# Side-chain requirements of a minibinder directed at a phage protein

The surface that the binder covers is formed by a short N-terminal strand and neighbouring helices of a phage protein, of which the sequence here may represent one domain. The strand offers backbone groups for pairing, while the helices present a mixture of hydrophobic, polar and charged side chains.

Target sequence: MKITYDEFNKLQEQQRVRDYAHDIYHKLIGLEQLVKRKDKKQIRDMTSFIGSIWDDSVENIEEMIKGE

Starting binder, 93 residues: DDYEYYYNQNFVIPLRVKGYAVQVLPQVNYDEDNGGAYTIRAFLWLLNRKERTATLIAIITTTKPTLREGMREVRRVARRIAKETERRLLAAQ

This is the structural model for those sequences.
Amino acid sequence: MKITYDEFNKLQEQQRVRDYAHDIYHKLIGLEQLVKRKDKKQIRDMTSFIGSIWDDSVENIEEMIKGE
Amino acid sequence: DDYEYYYNQNFVIPLRVKGYAVQVLPQVNYDEDNGGAYTIRAFLWLLNRKERTATLIAIITTTKPTLREGMREVRRVARRIAKETERRLLAAQ
Repeated sequence: MKITYDEFNKLQEQQRVRDYAHDIYHKLIGLEQLVKRKDKKQIRDMTSFIGSIWDDSVENIEEMIKGE
Repeated sequence: DDYEYYYNQNFVIPLRVKGYAVQVLPQVNYDEDNGGAYTIRAFLWLLNRKERTATLIAIITTTKPTLREGMREVRRVARRIAKETERRLLAAQ
């Protein structure tokens, strides 16, 4: 599989999104355990959103590799 | 939280062939169900600066108890593949 530097740079950008989202996701899981009961739902909603960002980045990376 | 943060584990292995290098892009997954093991899928890309292209030449998969052990194995195997790739590029000149 051979791609251009432009495509390779876009792949690395999605890798960076994936890695940051993954980190934030786990930090939100930890934060949920520490906050008051009244705030837990809002933290879970944030976690779900970040999870979707992570999922999209993984899918984008796989499409870039698969679409050669 | 036992989860380690491991973004920016990318690294480059320069080759002794002008205009070529191997860039390694790890994908790290932490498996809580299996005693806390790390599975790394590292994608090895041969960079060609003259063509401005990257070619996927290998995928390394390893599972280790720690990220450090996993990355050590990835680096070891990647350097071996890079050396073999370097030899093939030289033979093609």

All structures and binding outcomes described here are computed predictions, with no experimental measurements behind them.

In the starting model, binder residues Arg52, Ala54 and Leu56 of strand 4 pair with the backbone of target Tyr5, Ile3 and Met1. Strands 2 and 3 gather side chains around target Phe8, and the binder's N-terminal loop lies along the helix bearing target Asp19 and His22. Each trial is compared with the parent sequence, meaning the best design at that point, and substitutions always refer to the binder.

## 1. Y5F

In the Y5F variant, the binder's predicted hold on the target is essentially unchanged. Binder Tyr5, in the N-terminal loop, makes no persistent target contact, and neither does phenylalanine. The hydroxyl appears dispensable, and the parent sequence is retained.

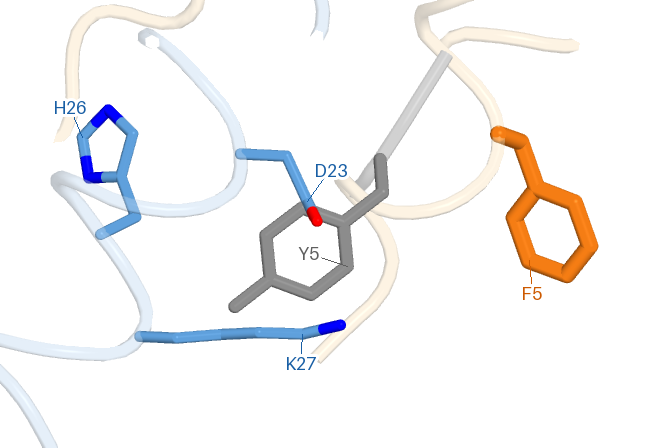
Y5F near target Asp23, His26 and Lys27, with the old side chain in gray, the new one in orange and target residues in blue. The close-ups each come from a single predicted structure, whose polar contacts are dashed; the description keeps to bonds found in a majority of the models.

## 2. Y7K and E51Q

Together, Y7K and E51Q leave modelled binding much as it was. Binder Tyr7 rests against target Asp19 and Tyr20, whereas lysine finds no lasting partner. In another loop, Gln51 replaces the salt bridge from Glu51 to target Lys2 with a hydrogen bond. Neither the ring nor the charge seems essential, but the substitutions are not kept.

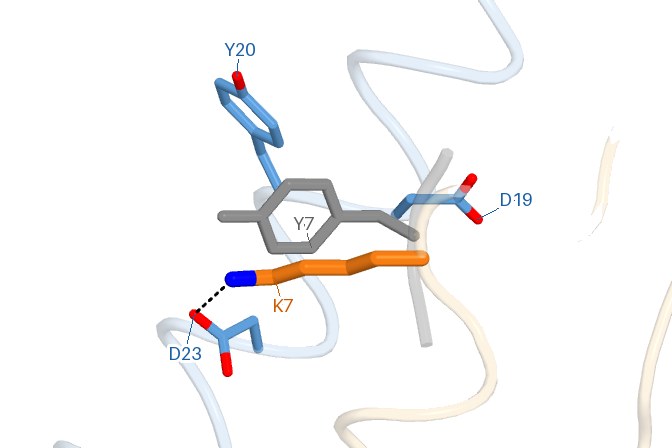
Y7K beside target Asp19, Tyr20 and Asp23.

## 3. Y7N and W45L

The computed result for Y7N with W45L is a probable loss in affinity. Binder Trp45, on strand 3, spans target Met1, Ile3, Phe8 and Leu11, but the smaller leucine reaches only Phe8. Binder Asn7 gives up the tyrosine's packing, and Gln23 loses its hydrogen bond to target Gln12, although Arg41 gains a salt bridge to target Glu62.

Since the ring at position 7 is expendable in trial 2, the reduced hydrophobic coverage at 45 is the likelier cause, though it is not tested alone. The parent sequence stands.

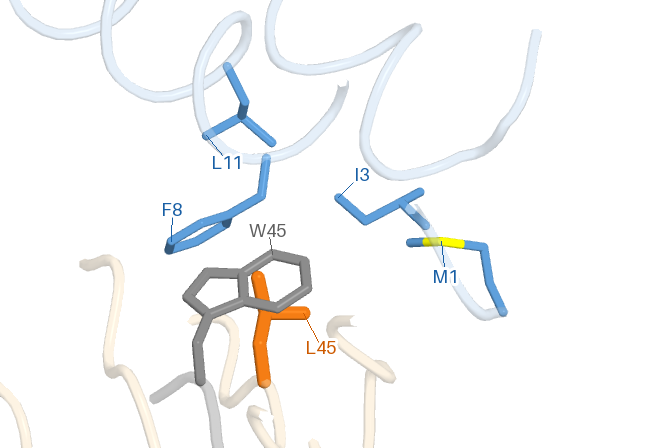
W45L with target Met1, Ile3, Phe8 and Leu11.

## 4. Y5H, Y7E, W45M and A54M

The expectation is that Y5H, Y7E, W45M and A54M together weaken binding greatly. The variant cannot be placed reliably on the target, so its contacts are unknown. In the parent sequence, Ala54 pairs with target Ile3 and touches Phe8, both also contacted by Trp45. Methionine at 54 may crowd this region just as the broad indole is removed, but the loop substitutions could also contribute. None is retained.

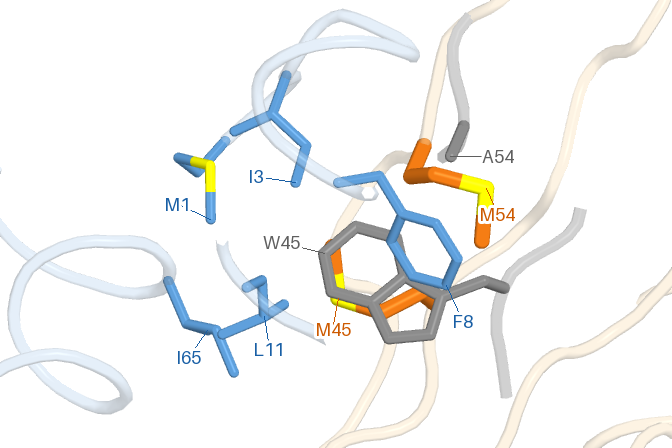
A54M and W45M with target Met1, Ile3, Phe8, Leu11 and Ile65.

## 5. Y5W

With Y5W, predicted affinity for the target stays about level. Like the tyrosine it replaces, tryptophan forms no stable contact from this loop position, so its larger ring apparently buries no useful surface. The parent sequence is unchanged.

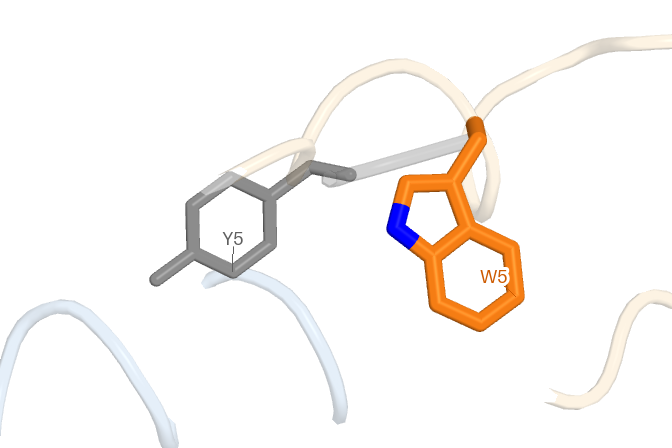
Y5W, with the old binder laid onto the new pose and no target residue near enough to draw.

## 6. Y7F and P26A

In the variant carrying Y7F and P26A, the modelled hold on the target is about the same. Binder Phe7 only grazes target Asp19, and Ala26, on strand 2, lacks the proline's backbone hydrogen bonds to target Gln15 and Arg18. New packing may compensate: binder Tyr5, Tyr6 and Asn8 meet target His22, Trp54 and Gln15, respectively. The pair is not adopted.

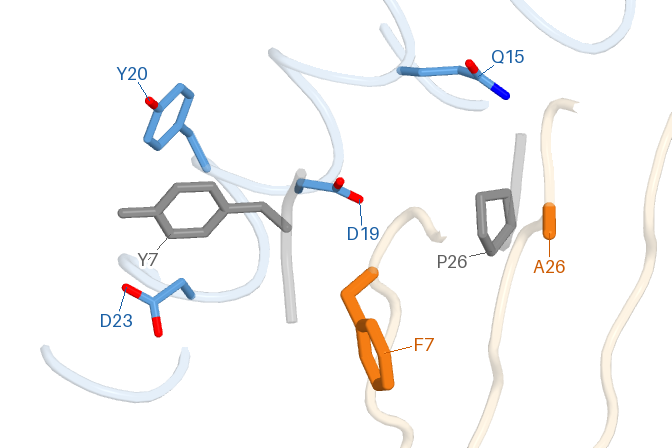
Y7F and P26A with target Gln15, Asp19, Tyr20 and Asp23.

## 7. M71I

M71I essentially leaves predicted binding as it was. Position 71 lies in the binder's helix, where neither methionine nor the branched isoleucine engages the target. The parent sequence keeps methionine.

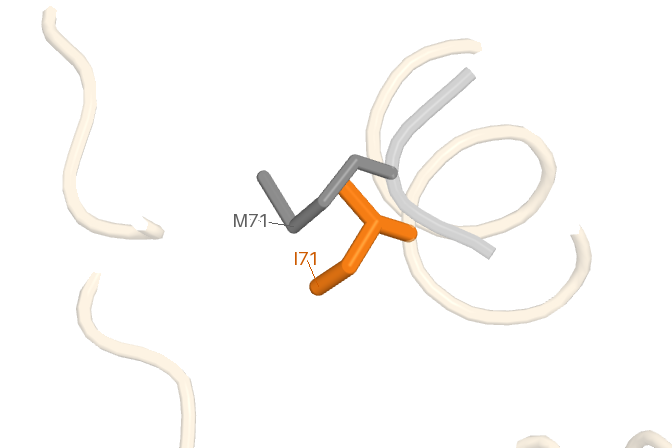
M71I, with no target residue close enough to be shown.

## 8. D1T, Y3K, Y5A and R52F

For D1T, Y3K, Y5A and R52F, the prediction is a probable loss in affinity. Binder Tyr3 lies against target His22 and His26, whereas lysine merely brushes His22. Thr1 loses the aspartate's marginal contact with target His26, and position 5 remains unengaged.

Binder Phe52 preserves both backbone pairing and packing with target Tyr5, although Arg49 loses its backbone hydrogen bond to that residue. Removing an aromatic ring from the histidines is a plausible cause, but its effect cannot be separated from the rest. The set is discarded.

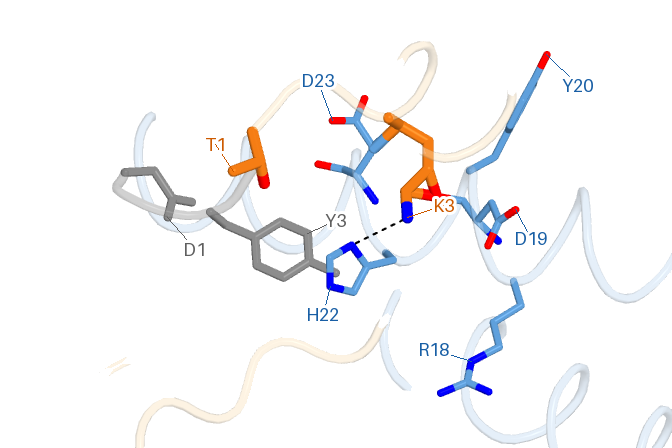
Y3K and D1T with target Arg18, Asp19, Tyr20, His22 and Asp23, the old binder superimposed on the new pose.

## 9. Q23L and L25I

Q23L with L25I is expected to weaken binding. Both strand 2 positions still touch target Phe8, but Leu23 cannot reproduce the glutamine's hydrogen bond to target Gln12, and Ile25 no longer reaches target Gln12 or Gln15. Binder Tyr6 and Asn10 also lose their respective contacts with target His22 and Gln15, while Thr55 gains packing against target Lys2.

This edge of the hydrophobic patch may reward a polar group at 23, the shape of leucine at 25, or both. Neither substitution is kept.

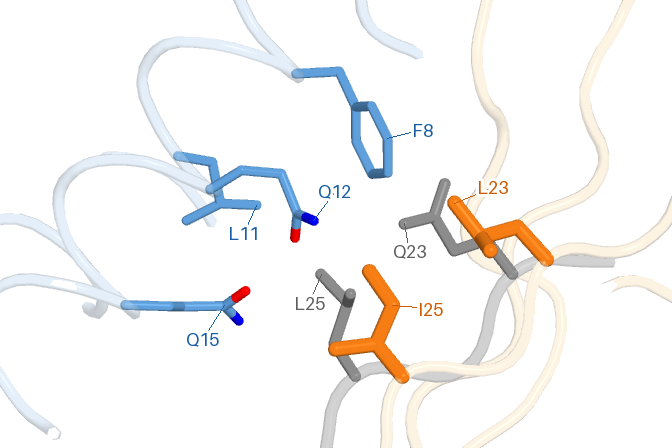
L25I and Q23L with target Phe8, Leu11, Gln12 and Gln15.

## 10. Y5F, N8L, Q23R and R49N

With Y5F, N8L, Q23R and R49N, computed affinity remains about where it was. Binder Arg23 stays against target Phe8 but lacks the hydrogen bond to Gln12. Binder Asn49 keeps the backbone bond to target Tyr5 and adds further hydrogen bonding there. In the N-terminal loop, Phe5 now meets target Asp23, while position 8 still only skims Asp19. Gains and losses may cancel, and the parent sequence remains.

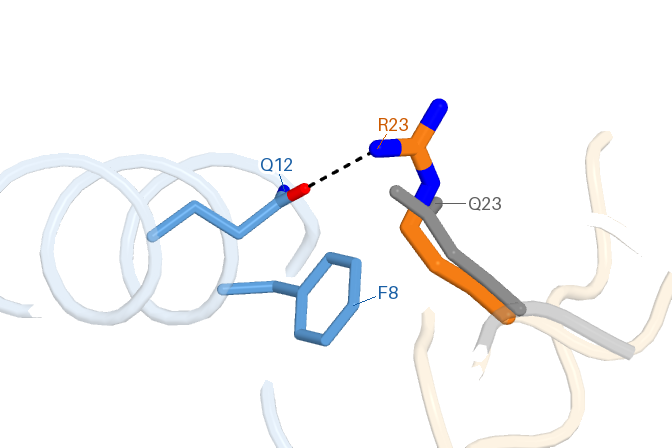
Q23R beside target Phe8 and Gln12.

## 11. Y7W

In the Y7W variant, the predicted hold on the target shows no real change. Tryptophan keeps the packing against target Tyr20 but not Asp19. Together with trials 2 and 6, this suggests that position 7 tolerates varied side chains. Tyrosine is retained.

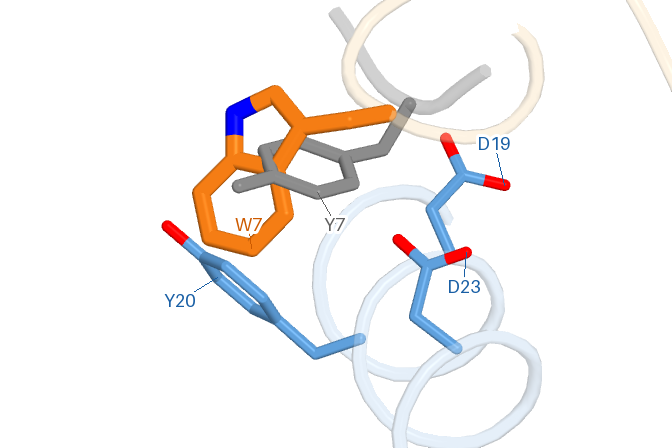
Y7W with target Asp19, Tyr20 and Asp23.

## 12. T39S

The effect of T39S is to improve predicted binding. Neither threonine nor serine at this strand 3 position holds a target contact, so the differences arise elsewhere. Binder Val28 gains backbone hydrogen bonds to target Arg18 and His22, Tyr3 gains a hydrogen bond to target Asp23, and Tyr7 loses its packing against target Asp19.

Removing a methyl group may let the sheet settle differently, although the contacts do not establish a mechanism. This variant becomes the parent sequence.

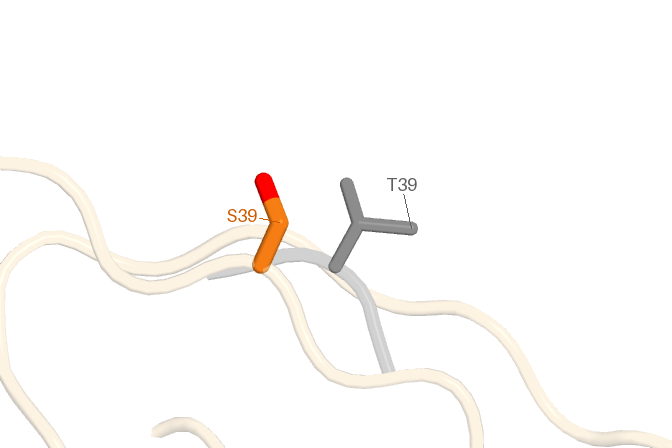
T39S, with no target residue within drawing distance.

## 13. V28E, N48L, E51F and T55F

The prediction for V28E, N48L, E51F and T55F is a large loss in affinity. No dependable bound arrangement emerges, so only the former contacts can be described. Binder Val28 bonds through its backbone to target Arg18 and His22, and Glu51 pairs with target Lys2. Binder Asn48 lightly touches target Tyr5, as Thr55 does Met1 and Lys2.

Replacing a strand-favouring valine, or adding bulky rings beside the paired strands, might disturb the backbone fit. The T39S parent sequence is kept.

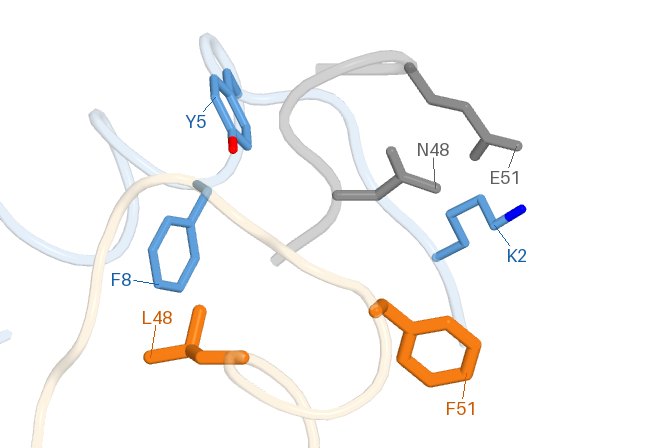
N48L and E51F with target Lys2, Tyr5 and Phe8, the variant laid onto the earlier design's pose.

## 14. D1S, Y5S, Y6T and L90K

D1S, Y5S, Y6T and L90K are together expected to strengthen binding. None of these positions has a persistent target contact in the parent sequence. Binder Ser5 now hydrogen-bonds to target Asp23 and Lys27, and Thr6 both bonds to and rests against target His22. Binder Ser1 lightly contacts target His26, Gly30 and Gln33, while Tyr7 regains its packing against target Asp19 and Tyr20. Lys90, in the binder's helix, remains unengaged.

Short hydroxyl-bearing side chains plausibly suit this polar face because they can donate and accept hydrogen bonds at close range, although no substitution is isolated. All four enter the parent sequence.

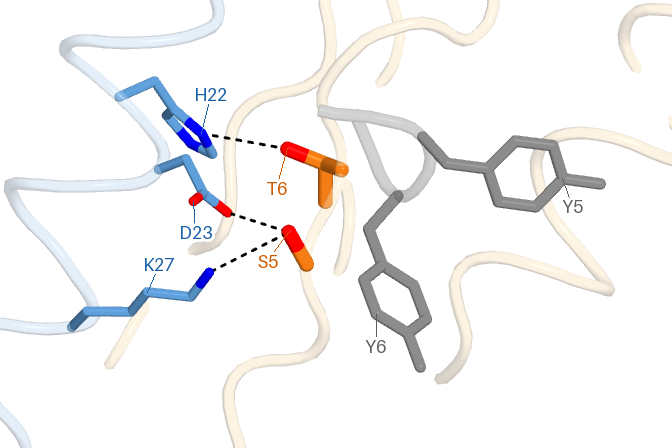
Y6T and Y5S with target His22, Asp23 and Lys27, the old binder overlaid on the new pose.

## 15. N29D, E32A, L47F and R52L

With N29D, E32A, L47F and R52L, affinity is predicted to decrease. Binder Glu32, in a loop, hydrogen-bonds to target His26 and lies against His26 and Ile29; alanine does neither. Binder Gln23 also loses its bond to target Gln12, and Leu25 shifts from target Gln12 to Gln15.

These losses apparently outweigh a new salt bridge from Asp29 to target Arg18 and the reach of Phe47 to target Tyr5 as well as Phe8. Binder Leu52 preserves the arginine's contacts. The set is not carried forward.

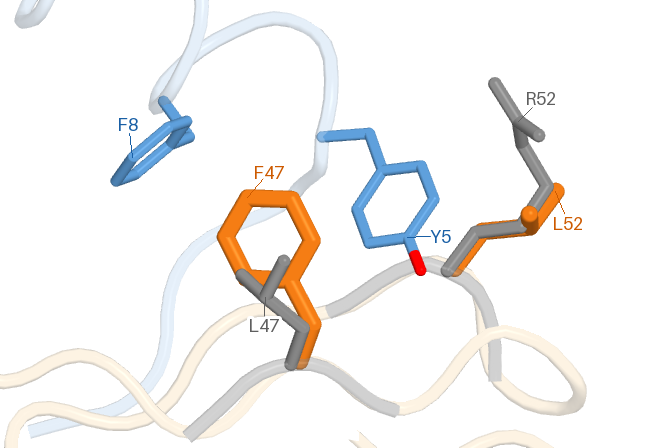
R52L and L47F beside target Tyr5 and Phe8.

## 16. T6K, Q27E, N29L and L47N

In the variant with T6K, Q27E, N29L and L47N, the modelled hold on the target is far weaker. Binder Lys6 loses the threonine's interactions with target His22 and scarcely reaches Asp23. The polar Asn47 leaves target Phe8 for Tyr5. Binder Val28 loses its backbone bonds to target Arg18 and His22, and Tyr3 its packing against target Lys27.

Binder Glu27 forms a salt bridge with target Arg18 but also approaches the similarly charged Glu62. Further gains link binder Leu29, Pro26 and Arg41 to target Trp54, Arg18 and Glu62, respectively. These seem insufficient to offset the lost contacts and possible repulsion, and the parent sequence stands.

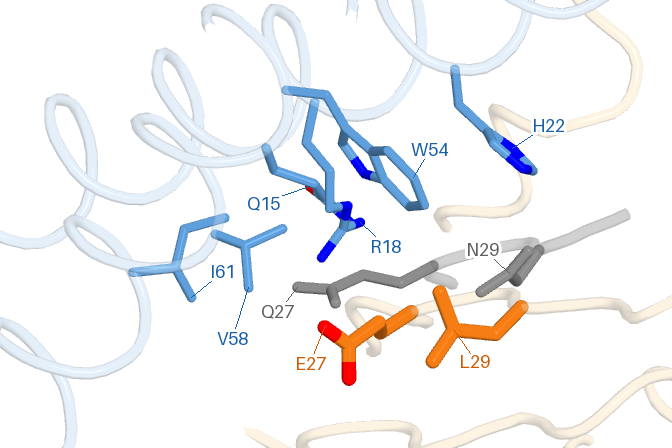
Q27E and N29L with target Gln15, Arg18, His22, Trp54, Val58 and Ile61.

## 17. Q23K and Q27F

The joint effect of Q23K and Q27F is to boost predicted binding. Binder Lys23 preserves both the packing against target Phe8 and the hydrogen bond to Gln12. Binder Phe27 keeps contact with target Gln15 and exchanges Arg18 for the hydrophobic Ile61, while Leu25 gains packing against target Gln15.

An uncharged ring plausibly suits Ile61, although the substitutions are not tested separately. Both are carried forward.

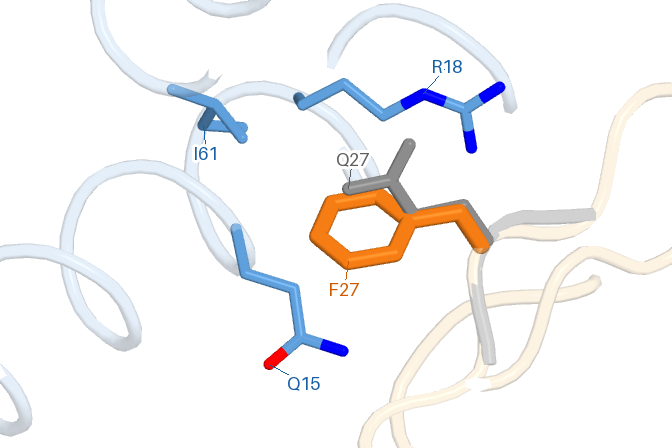
Q27F with target Gln15, Arg18 and Ile61.

## The resulting design and the target's preferences

The best design overall carries D1S, Y5S, Y6T, Q23K, Q27F, T39S and L90K. It is predicted to bind far better than the starting binder, and its interface is modelled with confidence.

Final sequence: SDYESTYNQNFVIPLRVKGYAVKVLPFVNYDEDNGGAYSIRAFLWLLNRKERTATLIAIITTTKPTLREGMREVRRVARRIAKETERRLKAAQ

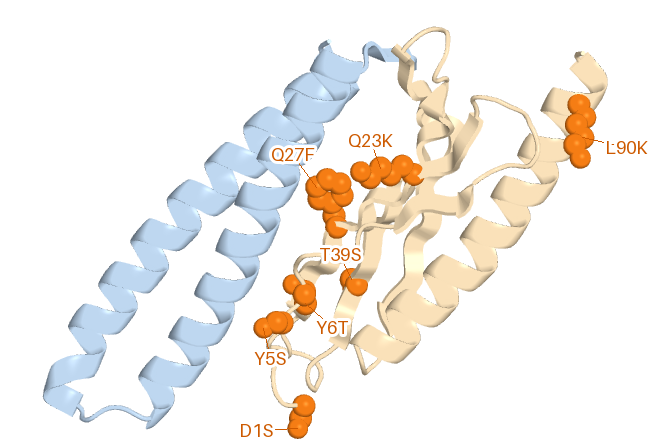
The final complex, with the target in pale blue, the binder in pale orange and side chains that differ from the start as orange spheres.

The predictions favour a binder that pairs strand 4 with the target's N-terminus through positions 52, 54 and 56, and surrounds target Phe8 with hydrophobic side chains: a broad Trp45, leucines at 25 and 47, and a small Ala54. Position 23 appears best served by a residue that can both pack and hydrogen-bond to target Gln12, such as glutamine or lysine, and position 27 by a ring that reaches target Ile61.

Along the polar helical face, they favour an aromatic Tyr3, small hydroxyl-bearing residues at 5 and 6, and Glu32 beside target His26. They also favour serine at 39, which accompanies backbone bonding from Val28 to target Arg18 and His22. Larger rings at binder positions 5 and 7 bring no predicted benefit.

The changes to avoid are inferred from combined substitutions and are therefore less certain. The predictions disfavour designs that shrink binder Trp45 or Glu32, enlarge Ala54, make position 47 polar, or place lysine at 3 or 6 or glutamate at 27 or 28, and a new salt bridge does not reliably compensate for lost packing and hydrogen bonds.